# Nanobody substitutions against a DUF370 domain-containing protein from Bacillales

Target sequence: MYVDVGFSNYVEANKIVTISRPDSSPIRRMAQKAKEEGRYIDLTQGKKTRSVIVSSDQKGTIIIGSAVQTSTIISRLDRARAKYDSASIGEIKTLELIGEGSSEQ

Starting nanobody, numbered sequentially along the chain: QVQLVESGGGSVQAGGSLRLSCAASGSISSFNQVGWYRQAPGKQRELVAAIYSQGLLSYADFVKGRFTISRDNAKNTVYLQMNSLKPEDTAVYYCKAQNLSPGLGRPLYEYWGQGTQVTVSS

This is the structural model for those sequences.
């Protein structure tokens, strides 16, 4: 499940650690350290950074700067989760009529 | 050293589809980033699509939903599904794999394939 983070960029929801506003001192320091370490990915195309996304796996952490507001990314994530849950719930009600179909999840 | 070999290029009519493959001689799951770049005659090489192991999928603006990058770690292969091809997509397409430094100025190691030609006729 992927969340649109602007300009045709997508982040796998299960690997998102945090979504934050860019303007607090701790977040600015984290972003600057990530830039110095080559772990910062600027997806703003020169627009103002509106959100900072921390994403991780076993190989480490990347910090993503997005021009999409934090609240918009969270709303997109919630909608994607609700669509997934509604498809499963709606699929369950529909599957009562079919009888042999598996949940897609 | 890791070797990358592209395949699946060719000539198609506008609106057609191609699937590019990039076979790696080593494990692609060891790389932080794998991706596709292209170079048209007289132009600079440009990003088409990339996968970061940390879950980022990045597409160039000109892709506009027509291409899909994916990978199969078991086969050590990266794919680019290209749909709704346009004459402007005509280029040599290159596979790239790299390890991003986890910090502290360590050098980036990157590997490139030899490229595969894609030609889209109007």
């Amino acid at each position: 499940m992927y969340v649109d983070v602007g300009f045709s960029n997508y982040v796998e929801a299960n690997k998102i650690v945090t979504i934050s506003r860019p303007d607090s001192s701790p977040i600015r320091r984290m972003a600057q350290k990530a830039k110095e370490e080559g772990r910062y990915i600027d997806l703003t195309q020169g627009k103002k950074t509106r959100s900072v996304i921390v994403s991780s796996d076993q190989k480490g952490t990347i910090i993503i700067g997005s021009a999409v507001q934090t609240s918009t990314i969270i709303s997109r994530l919630d909608r994607a989760r609700a669509k997934y849950d509604s498809a499963s719930i709606g699929e369950i009600k529909t599957l009562e009529l079919i009888g042999e179909g598996s949940s897609e999840q | 050293q890791v070797q990358l070999v592209e395949s699946g290029g060719g000539s198609v009519q506008a609106g057609g589809s191609l699937r590019l493959s990039c076979a790696a001689s080593g494990s692609i799951s060891s790389f932080n980033q794998v991706g596709w770049y292209r170079q048209a005659p007289g132009k600079q090489r440009e990003l088409v699509a990339a996968i970061y192991s940390q879950g980022l999928l990045s597409y160039a603006d000109f892709v506009k939903g027509r291409f899909t990058i994916s990978r199969d770690n078991a086969k050590n292969t990266v794919y680019l599904q290209m749909n709704s091809l346009k004459p402007e997509d005509t280029a040599v397409y290159y596979c790239k794999a790299q390890n991003l430094s986890p910090g502290l100025g360590r050098p980036l190691y990157e590997y490139w394939g030899q490229g595969t030609q894609v030609t889209v006729s109007s």

All structures and binding effects described here come from computational prediction, not from laboratory measurement.

## Round 1: S30L/N32Q/L57F/G103F

Problem. Binder S30 and N32 graze target K59. Binder L57 rests against target Y2 and pairs backbones with target Y10, while binder G103 pairs backbones with target E37. Say we introduce S30L/N32Q/L57F/G103F: predicted gain, loss or no real change in binding?

Solution. A large predicted loss, so the starting design remains the incumbent. No reliable complex emerges. Bulkier side chains may disturb the backbone pairings, but no substitution can be singled out.

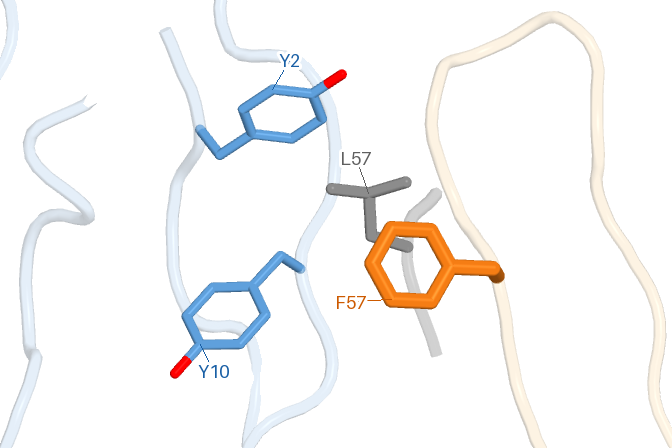
Binder L57F near target Y2 and Y10, with the old side chain gray, the new one orange and target residues blue. Here and below, any dashes link polar atoms that lie close in one sampled model; the text follows the consensus of the predictions, so the two can differ.

## Round 2: Y52R

Problem. Binder Y52, in CDR2, lies against target I41. Does Y52R bring stronger predicted binding than the incumbent's?

Solution. Yes, predicted binding is stronger, and this variant becomes the incumbent. The arginine only brushes target N9, I41 and L43, but the pose shifts. Binder S53 loses its hydrogen bonds to target K15 and D57. Binder Q54 gives up target S55 and bonds to target K15 and the backbones of D57 and G60. The benefit probably lies in this rearrangement more than in the arginine's own contacts.

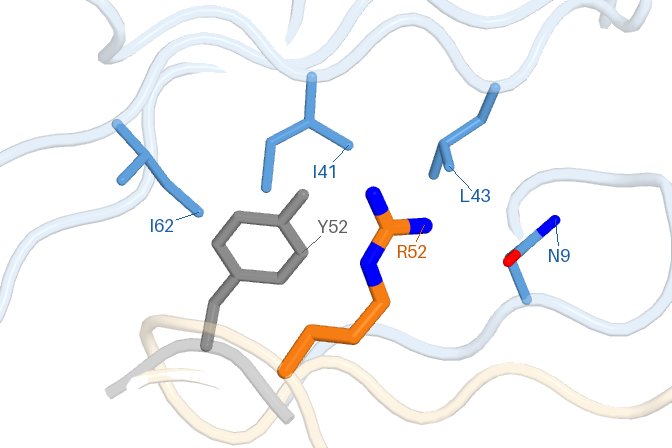
Binder Y52R with target N9, I41, L43 and I62.

## Round 3: S53G/L56T/L57F/Y59I

Problem. Binder S53 touches target I62, and binder L56 nestles among target Y10, V11, I41 and L43. Binder L57 and Y59 pair backbones with target Y10 and S8, respectively, and both lean on that tyrosine. Good or bad for predicted binding: S53G/L56T/L57F/Y59I?

Solution. Very bad, and the prediction finds no dependable placement. A smaller, more polar threonine may cover the hydrophobic patch poorly, though the other substitutions could matter as much.

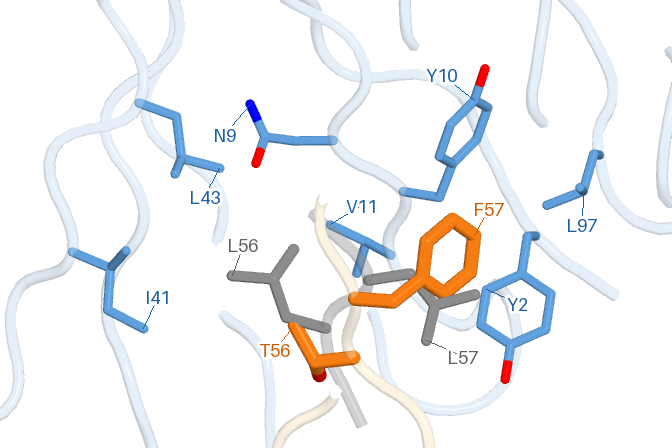
Binder L56T/L57F overlaid on the incumbent's pose, near target Y2, Y10, V11, I41 and L43.

## Round 4: G55R/L57F/Y59V/P102G

Problem. Binder G55 skims target Y2, Y10, E12 and K15, and binder P102 skims target E37 and G38. Binder L57 and Y59 hold the backbone pairing with target Y10 and S8. In what direction, if any, would G55R/L57F/Y59V/P102G move predicted binding?

Solution. Sharply downward, with no trustworthy complex. Glycine permits backbone angles that other residues resist, so replacing it could strain CDR2, but this round cannot isolate that effect.

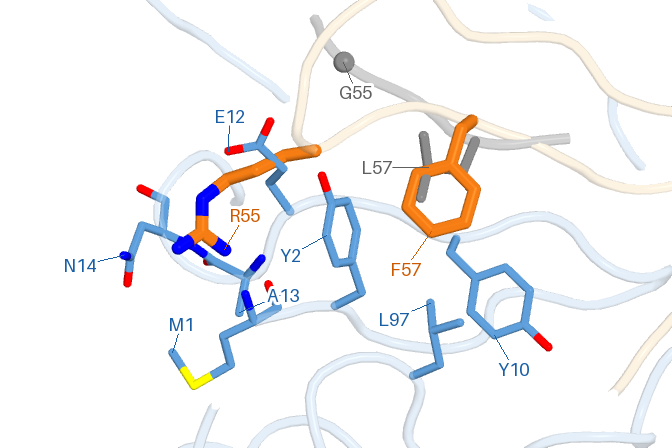
Binder G55R/L57F overlaid on the incumbent's pose, near target Y2, Y10, E12 and N14.

## Round 5: Q54R/G55A/P102I

Problem. Binder Q54 hydrogen-bonds to target K15, D57 and G60 and lies against target S56 and I62. Binder G55 and P102 make glancing contacts around target E12 and E37, respectively. Say we introduce Q54R/G55A/P102I: predicted gain, loss or no real change?

Solution. A large predicted loss, leaving the binding geometry uncertain. Glutamine's amide both donates and accepts hydrogen bonds, whereas arginine's longer side chain only donates and may not fit this network. The accompanying substitutions are also suspects.

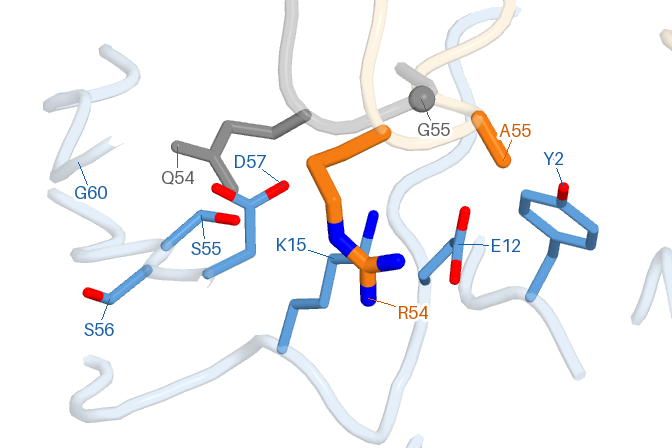
Binder Q54R/G55A overlaid on the incumbent's pose, near target E12, K15, D57 and G60.

## Round 6: S58N

Problem. Binder S58 hydrogen-bonds to target N9. Does S58N improve on the incumbent's predicted binding?

Solution. No, predicted binding weakens greatly. Yet the asparagine keeps the bond to target N9, presses against that residue and adds a bond to the backbone of target S8. These contacts do not explain the loss in this R52 background.

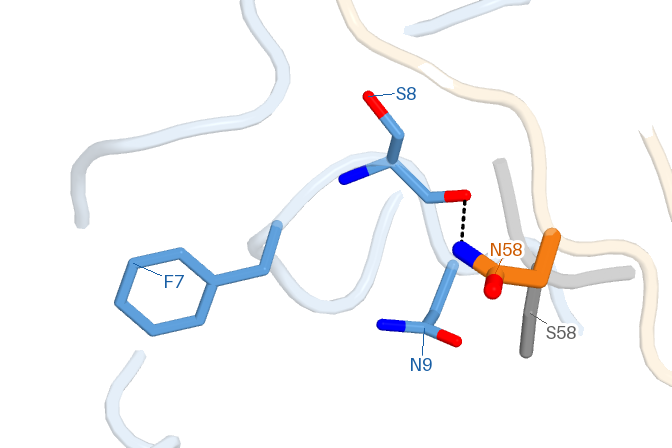
Binder S58N beside target F7, S8 and N9.

## Round 7: G55M/L56E/S58D/Y59H

Problem. Binder G55 lies near target E12, and binder L56 covers the patch around target I41 and L43. Binder S58 and Y59 bond to target N9 and S8, respectively. Good or bad for predicted binding: G55M/L56E/S58D/Y59H?

Solution. Very bad; the modelled partners have no settled arrangement. Burying glutamate against hydrophobic side chains is usually costly, which makes L56E a plausible but unproven contributor.

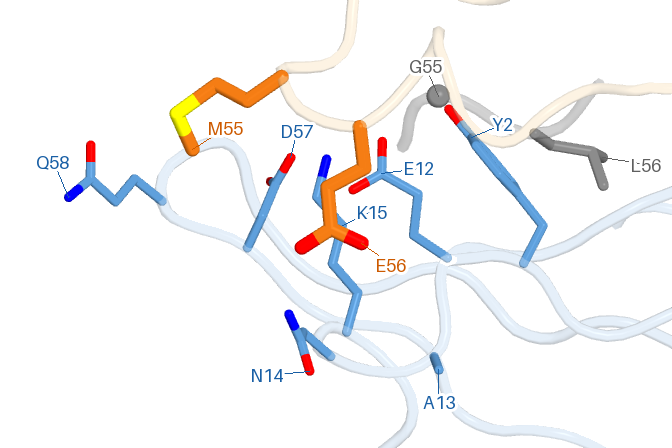
Binder G55M/L56E overlaid on the incumbent's pose, near target Y2, E12, K15 and D57.

## Round 8: S29T/S58E/P102D

Problem. The backbone of binder S29 bonds to target K59, binder S58 bonds to target N9, and binder P102 brushes target E37 and G38. Which way, if any, would S29T/S58E/P102D move predicted binding?

Solution. Far downward, with no credible pose. An aspartate near target E37 could be repelled, and glutamate may be too long for the bond to target N9. Neither idea is tested separately.

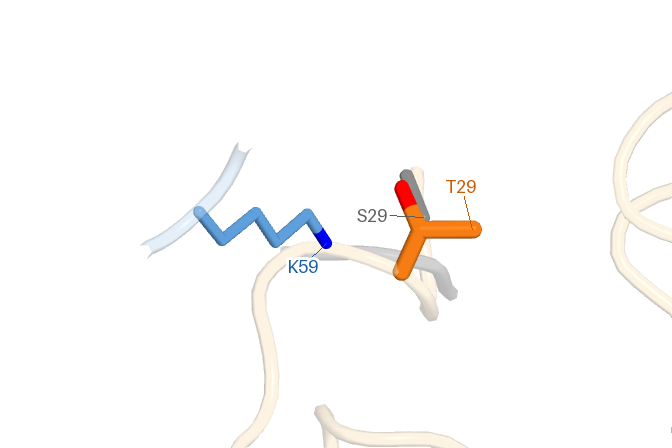
Binder S29T overlaid on the incumbent's pose, beside target K59.

## Round 9: R52F/G55R/L57F

Problem. Binder R52 lightly touches target N9, I41 and L43. Binder G55 lies near target E12 and K15, and binder L57 meets target Y2 and Y10. Say we introduce R52F/G55R/L57F: predicted gain, loss or no real change?

Solution. A large predicted loss, without a reliable placement. Phenylalanine might suit target I41, and arginine might pair with target E12, but any such benefit seems outweighed, perhaps by crowding in CDR2.

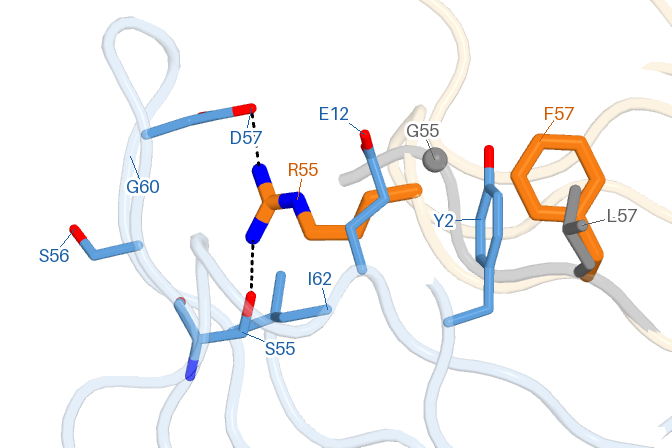
Binder G55R/L57F with target Y2, E12, S55, D57 and I62.

## Round 10: S29K/S53I/G55R/L56I

Problem. Binder S29 bonds to target K59, and binder S53 touches target I62. Binder G55 skirts target K15, while binder L56 sits against target Y10, V11, I41 and L43. Does S29K/S53I/G55R/L56I strengthen predicted binding?

Solution. No, it falls steeply, and the complex is poorly defined. New positive charges near target K59 and K15 could be unwelcome, as could isoleucine's branching close to the backbone. Their shares cannot be separated.

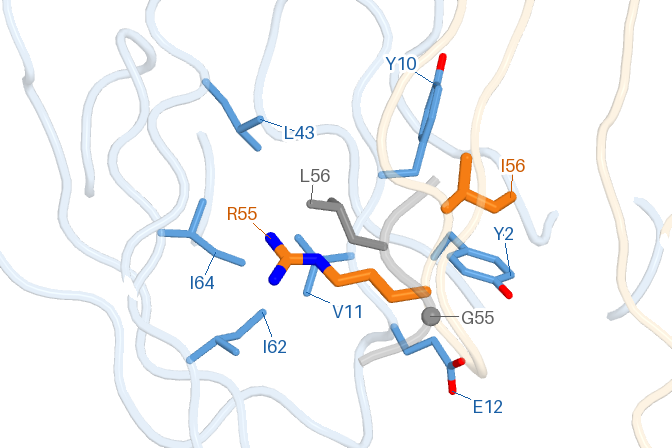
Binder G55R/L56I overlaid on the incumbent's pose, near target Y10, V11, E12, L43 and I64.

## Round 11: N32D/V34L/L104N

Problem. Binder N32 and V34 in CDR1 and L104 in CDR3 have no consistent contact with the target. Good or bad for predicted binding: N32D/V34L/L104N?

Solution. Good, and this variant becomes the incumbent, keeping R52. The new residues have no lasting target contact either, so the contacts leave the gain unexplained. An indirect effect on loop shape or overall charge is possible, and the credit belongs to the set.

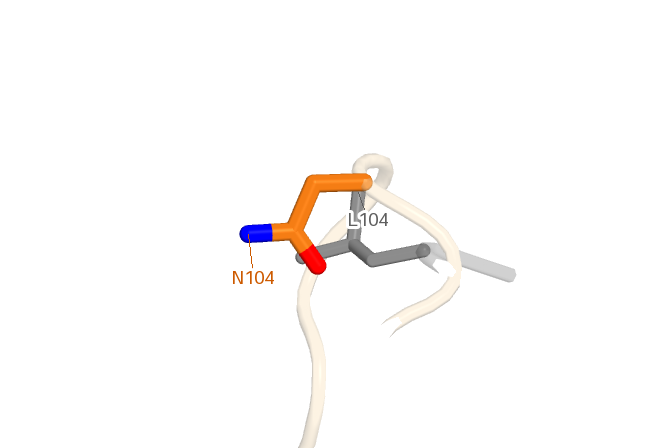
Binder L104N, with no target residue close enough to draw.

## Round 12: Q54N/G55W/S58A

Problem. Binder Q54 bonds to target K15, D57 and G60, binder G55 grazes target E12 and its surroundings, and binder S58 bonds to target N9. In what direction, if any, would Q54N/G55W/S58A move predicted binding?

Solution. Steeply downward, with no convincing pose. Asparagine shortens the amide's reach, tryptophan demands much more room, and alanine cannot make a side-chain hydrogen bond. Any of these could contribute.

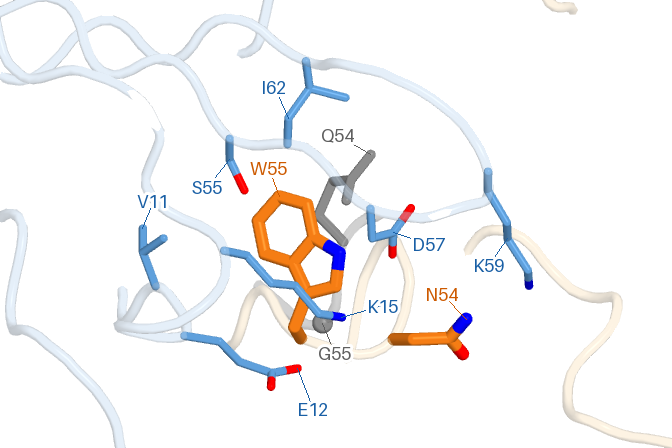
Binder Q54N/G55W overlaid on the incumbent's pose, near target E12, K15, S55, D57 and I62.

## Round 13: G55L/L57N/Y59N

Problem. Binder G55 brushes target Y2 and Y10. Binder L57 lies against both rings and binder Y59 against the latter, besides their backbone pairing. Say we introduce G55L/L57N/Y59N: predicted gain, loss or no real change?

Solution. A large predicted loss, and the binder's position is unresolved. Asparagines offer less nonpolar surface to the target's tyrosines, though losing the glycine may also be responsible.

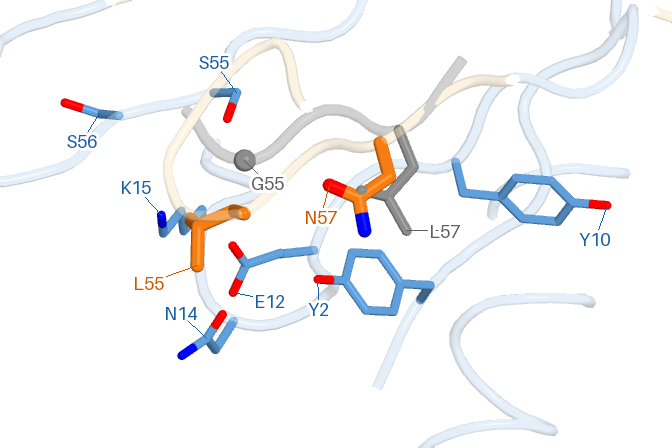
Binder G55L/L57N overlaid on the incumbent's pose, near target Y2, Y10, E12 and K15.

## Round 14: R52Y

Problem. Binder R52 still only grazes target N9, I41 and L43. Does R52Y bring stronger predicted binding than the incumbent's?

Solution. No, predicted binding weakens, so R52 stays. The tyrosine settles against target I41. Binder S53 regains its bonds to target K15 and D57, while binder Q54 trades those partners for target S55. This largely reverses round 2 and suggests that position 52 acts through its neighbours' hydrogen bonds.

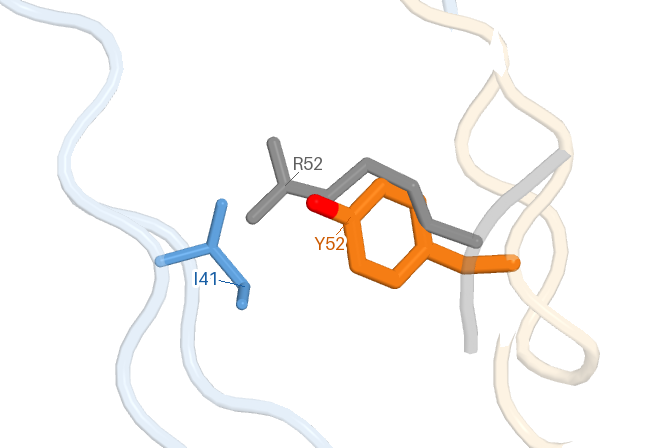
Binder R52Y beside target I41, with the incumbent overlaid on the new pose.

## Round 15: R52Y/S58N/L100F/Y109T

Problem. Binder R52 brushes target N9, I41 and L43, and binder S58 bonds to target N9. Binder L100 and Y109, in CDR3, make no regular target contact. Good or bad for predicted binding: R52Y/S58N/L100F/Y109T?

Solution. Good, and this variant becomes the incumbent. The pose shifts, and the bonds of binder S53 and Q54 switch as in round 14. Binder Y52 meets target I41 and I62, binder N58 bonds to target N9, and binder T109 stays clear of the target. Binder F100 now lies against target G38, R39 and I62.

R52Y and S58N each hurt when made alone, so context appears to matter. The new aromatic contact from CDR3 may favor a pose that suits both, but L100F is never tested by itself.

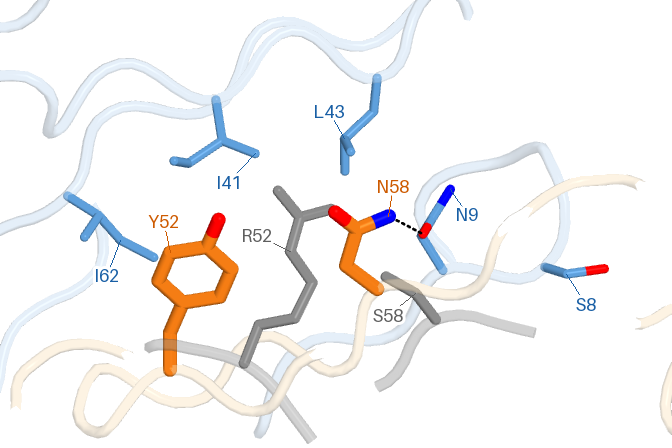
Binder R52Y/S58N with target S8, N9, I41, L43 and I62.

## Round 16: F31Y/Y52F/G55N

Problem. Binder F31 grazes target K59, binder Y52 rests on target I41 and I62, and binder G55 pairs backbones with target E12. Which way, if any, would F31Y/Y52F/G55N move predicted binding?

Solution. Far downward, with no dependable complex. The aromatic exchanges merely add or remove a hydroxyl, so suspicion falls on G55N, which could distort the pairing with target E12. That remains an inference.

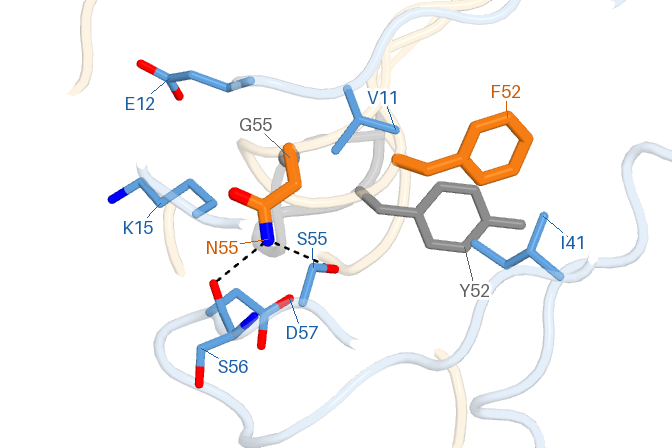
Binder Y52F/G55N with target V11, E12, K15 and I41.

## Round 17: L57K

Problem. Binder L57 lies against target Y2 and pairs backbones with target Y10. Say we introduce L57K: predicted gain, loss or no real change?

Solution. A large predicted loss, so the incumbent stands. Lysine keeps both contacts. Elsewhere, binder D32 reaches target K59 and binder Q54 bonds to the backbone of target G60. However, binder S53 loses its bond to target K15, and binder Q54 loses its bond to target S55 and its contact with T61. Leucine's compact nonpolar shape may seat CDR2 better against target Y2.

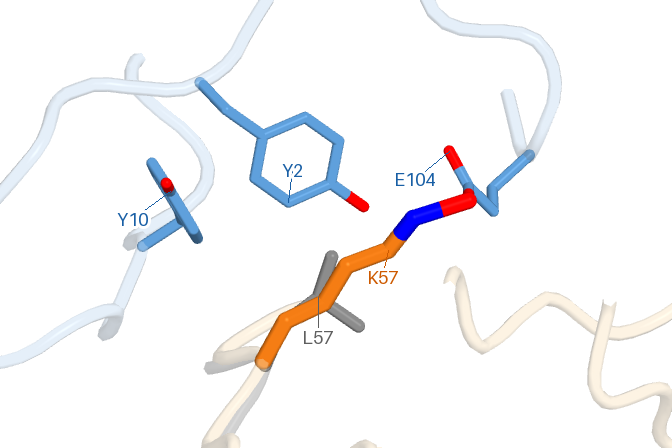
Binder L57K with target Y2, Y10 and E104.

## The best design and what the target favors

The best design comes from round 15. It differs from the start by N32D/V34L/S58N/L100F/L104N/Y109T, with Y52 restored, and has far better predicted binding and a confidently modelled interface.

Final sequence: QVQLVESGGGSVQAGGSLRLSCAASGSISSFDQLGWYRQAPGKQRELVAAIYSQGLLNYADFVKGRFTISRDNAKNTVYLQMNSLKPEDTAVYYCKAQNFSPGNGRPLTEYWGQGTQVTVSS

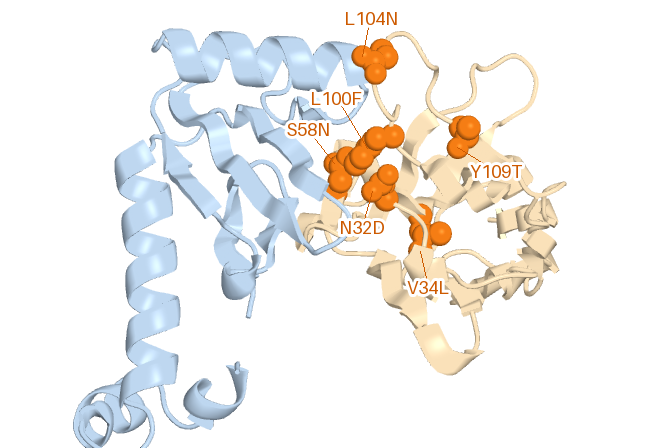
The whole final complex, with the target pale blue, the binder pale orange and side chains that differ from the start as orange spheres.

The predictions favor an interface carried by CDR2. Binder G55, L57 and Y59 use their backbones to bond to target E12, Y10 and N9, respectively. Hydrophobic side chains suit binder position 56, against target I41, L43, I62 and I64, and position 57, where leucine meets target Y2. Neutral polar residues supply the nearby hydrogen bonds: binder S53 to target K15 and D57, binder Q54 through its backbone to target S55, and binder N58 to target N9.

Around this core, the favored design places aromatic rings at binder positions 52 and 100, both touching target I62. The backbones of binder S101 and S30 bond to target E37 and K59, respectively. The choices at binder positions 52 and 58 depend on context, since arginine and serine fare better until CDR3 also changes.

The predictions argue against lysine at binder position 57 and against replacing several CDR2 contact residues between positions 53 and 59 at once. Keeping binder G55 also looks prudent: every variant lacking it fares far worse, although each carries other substitutions too.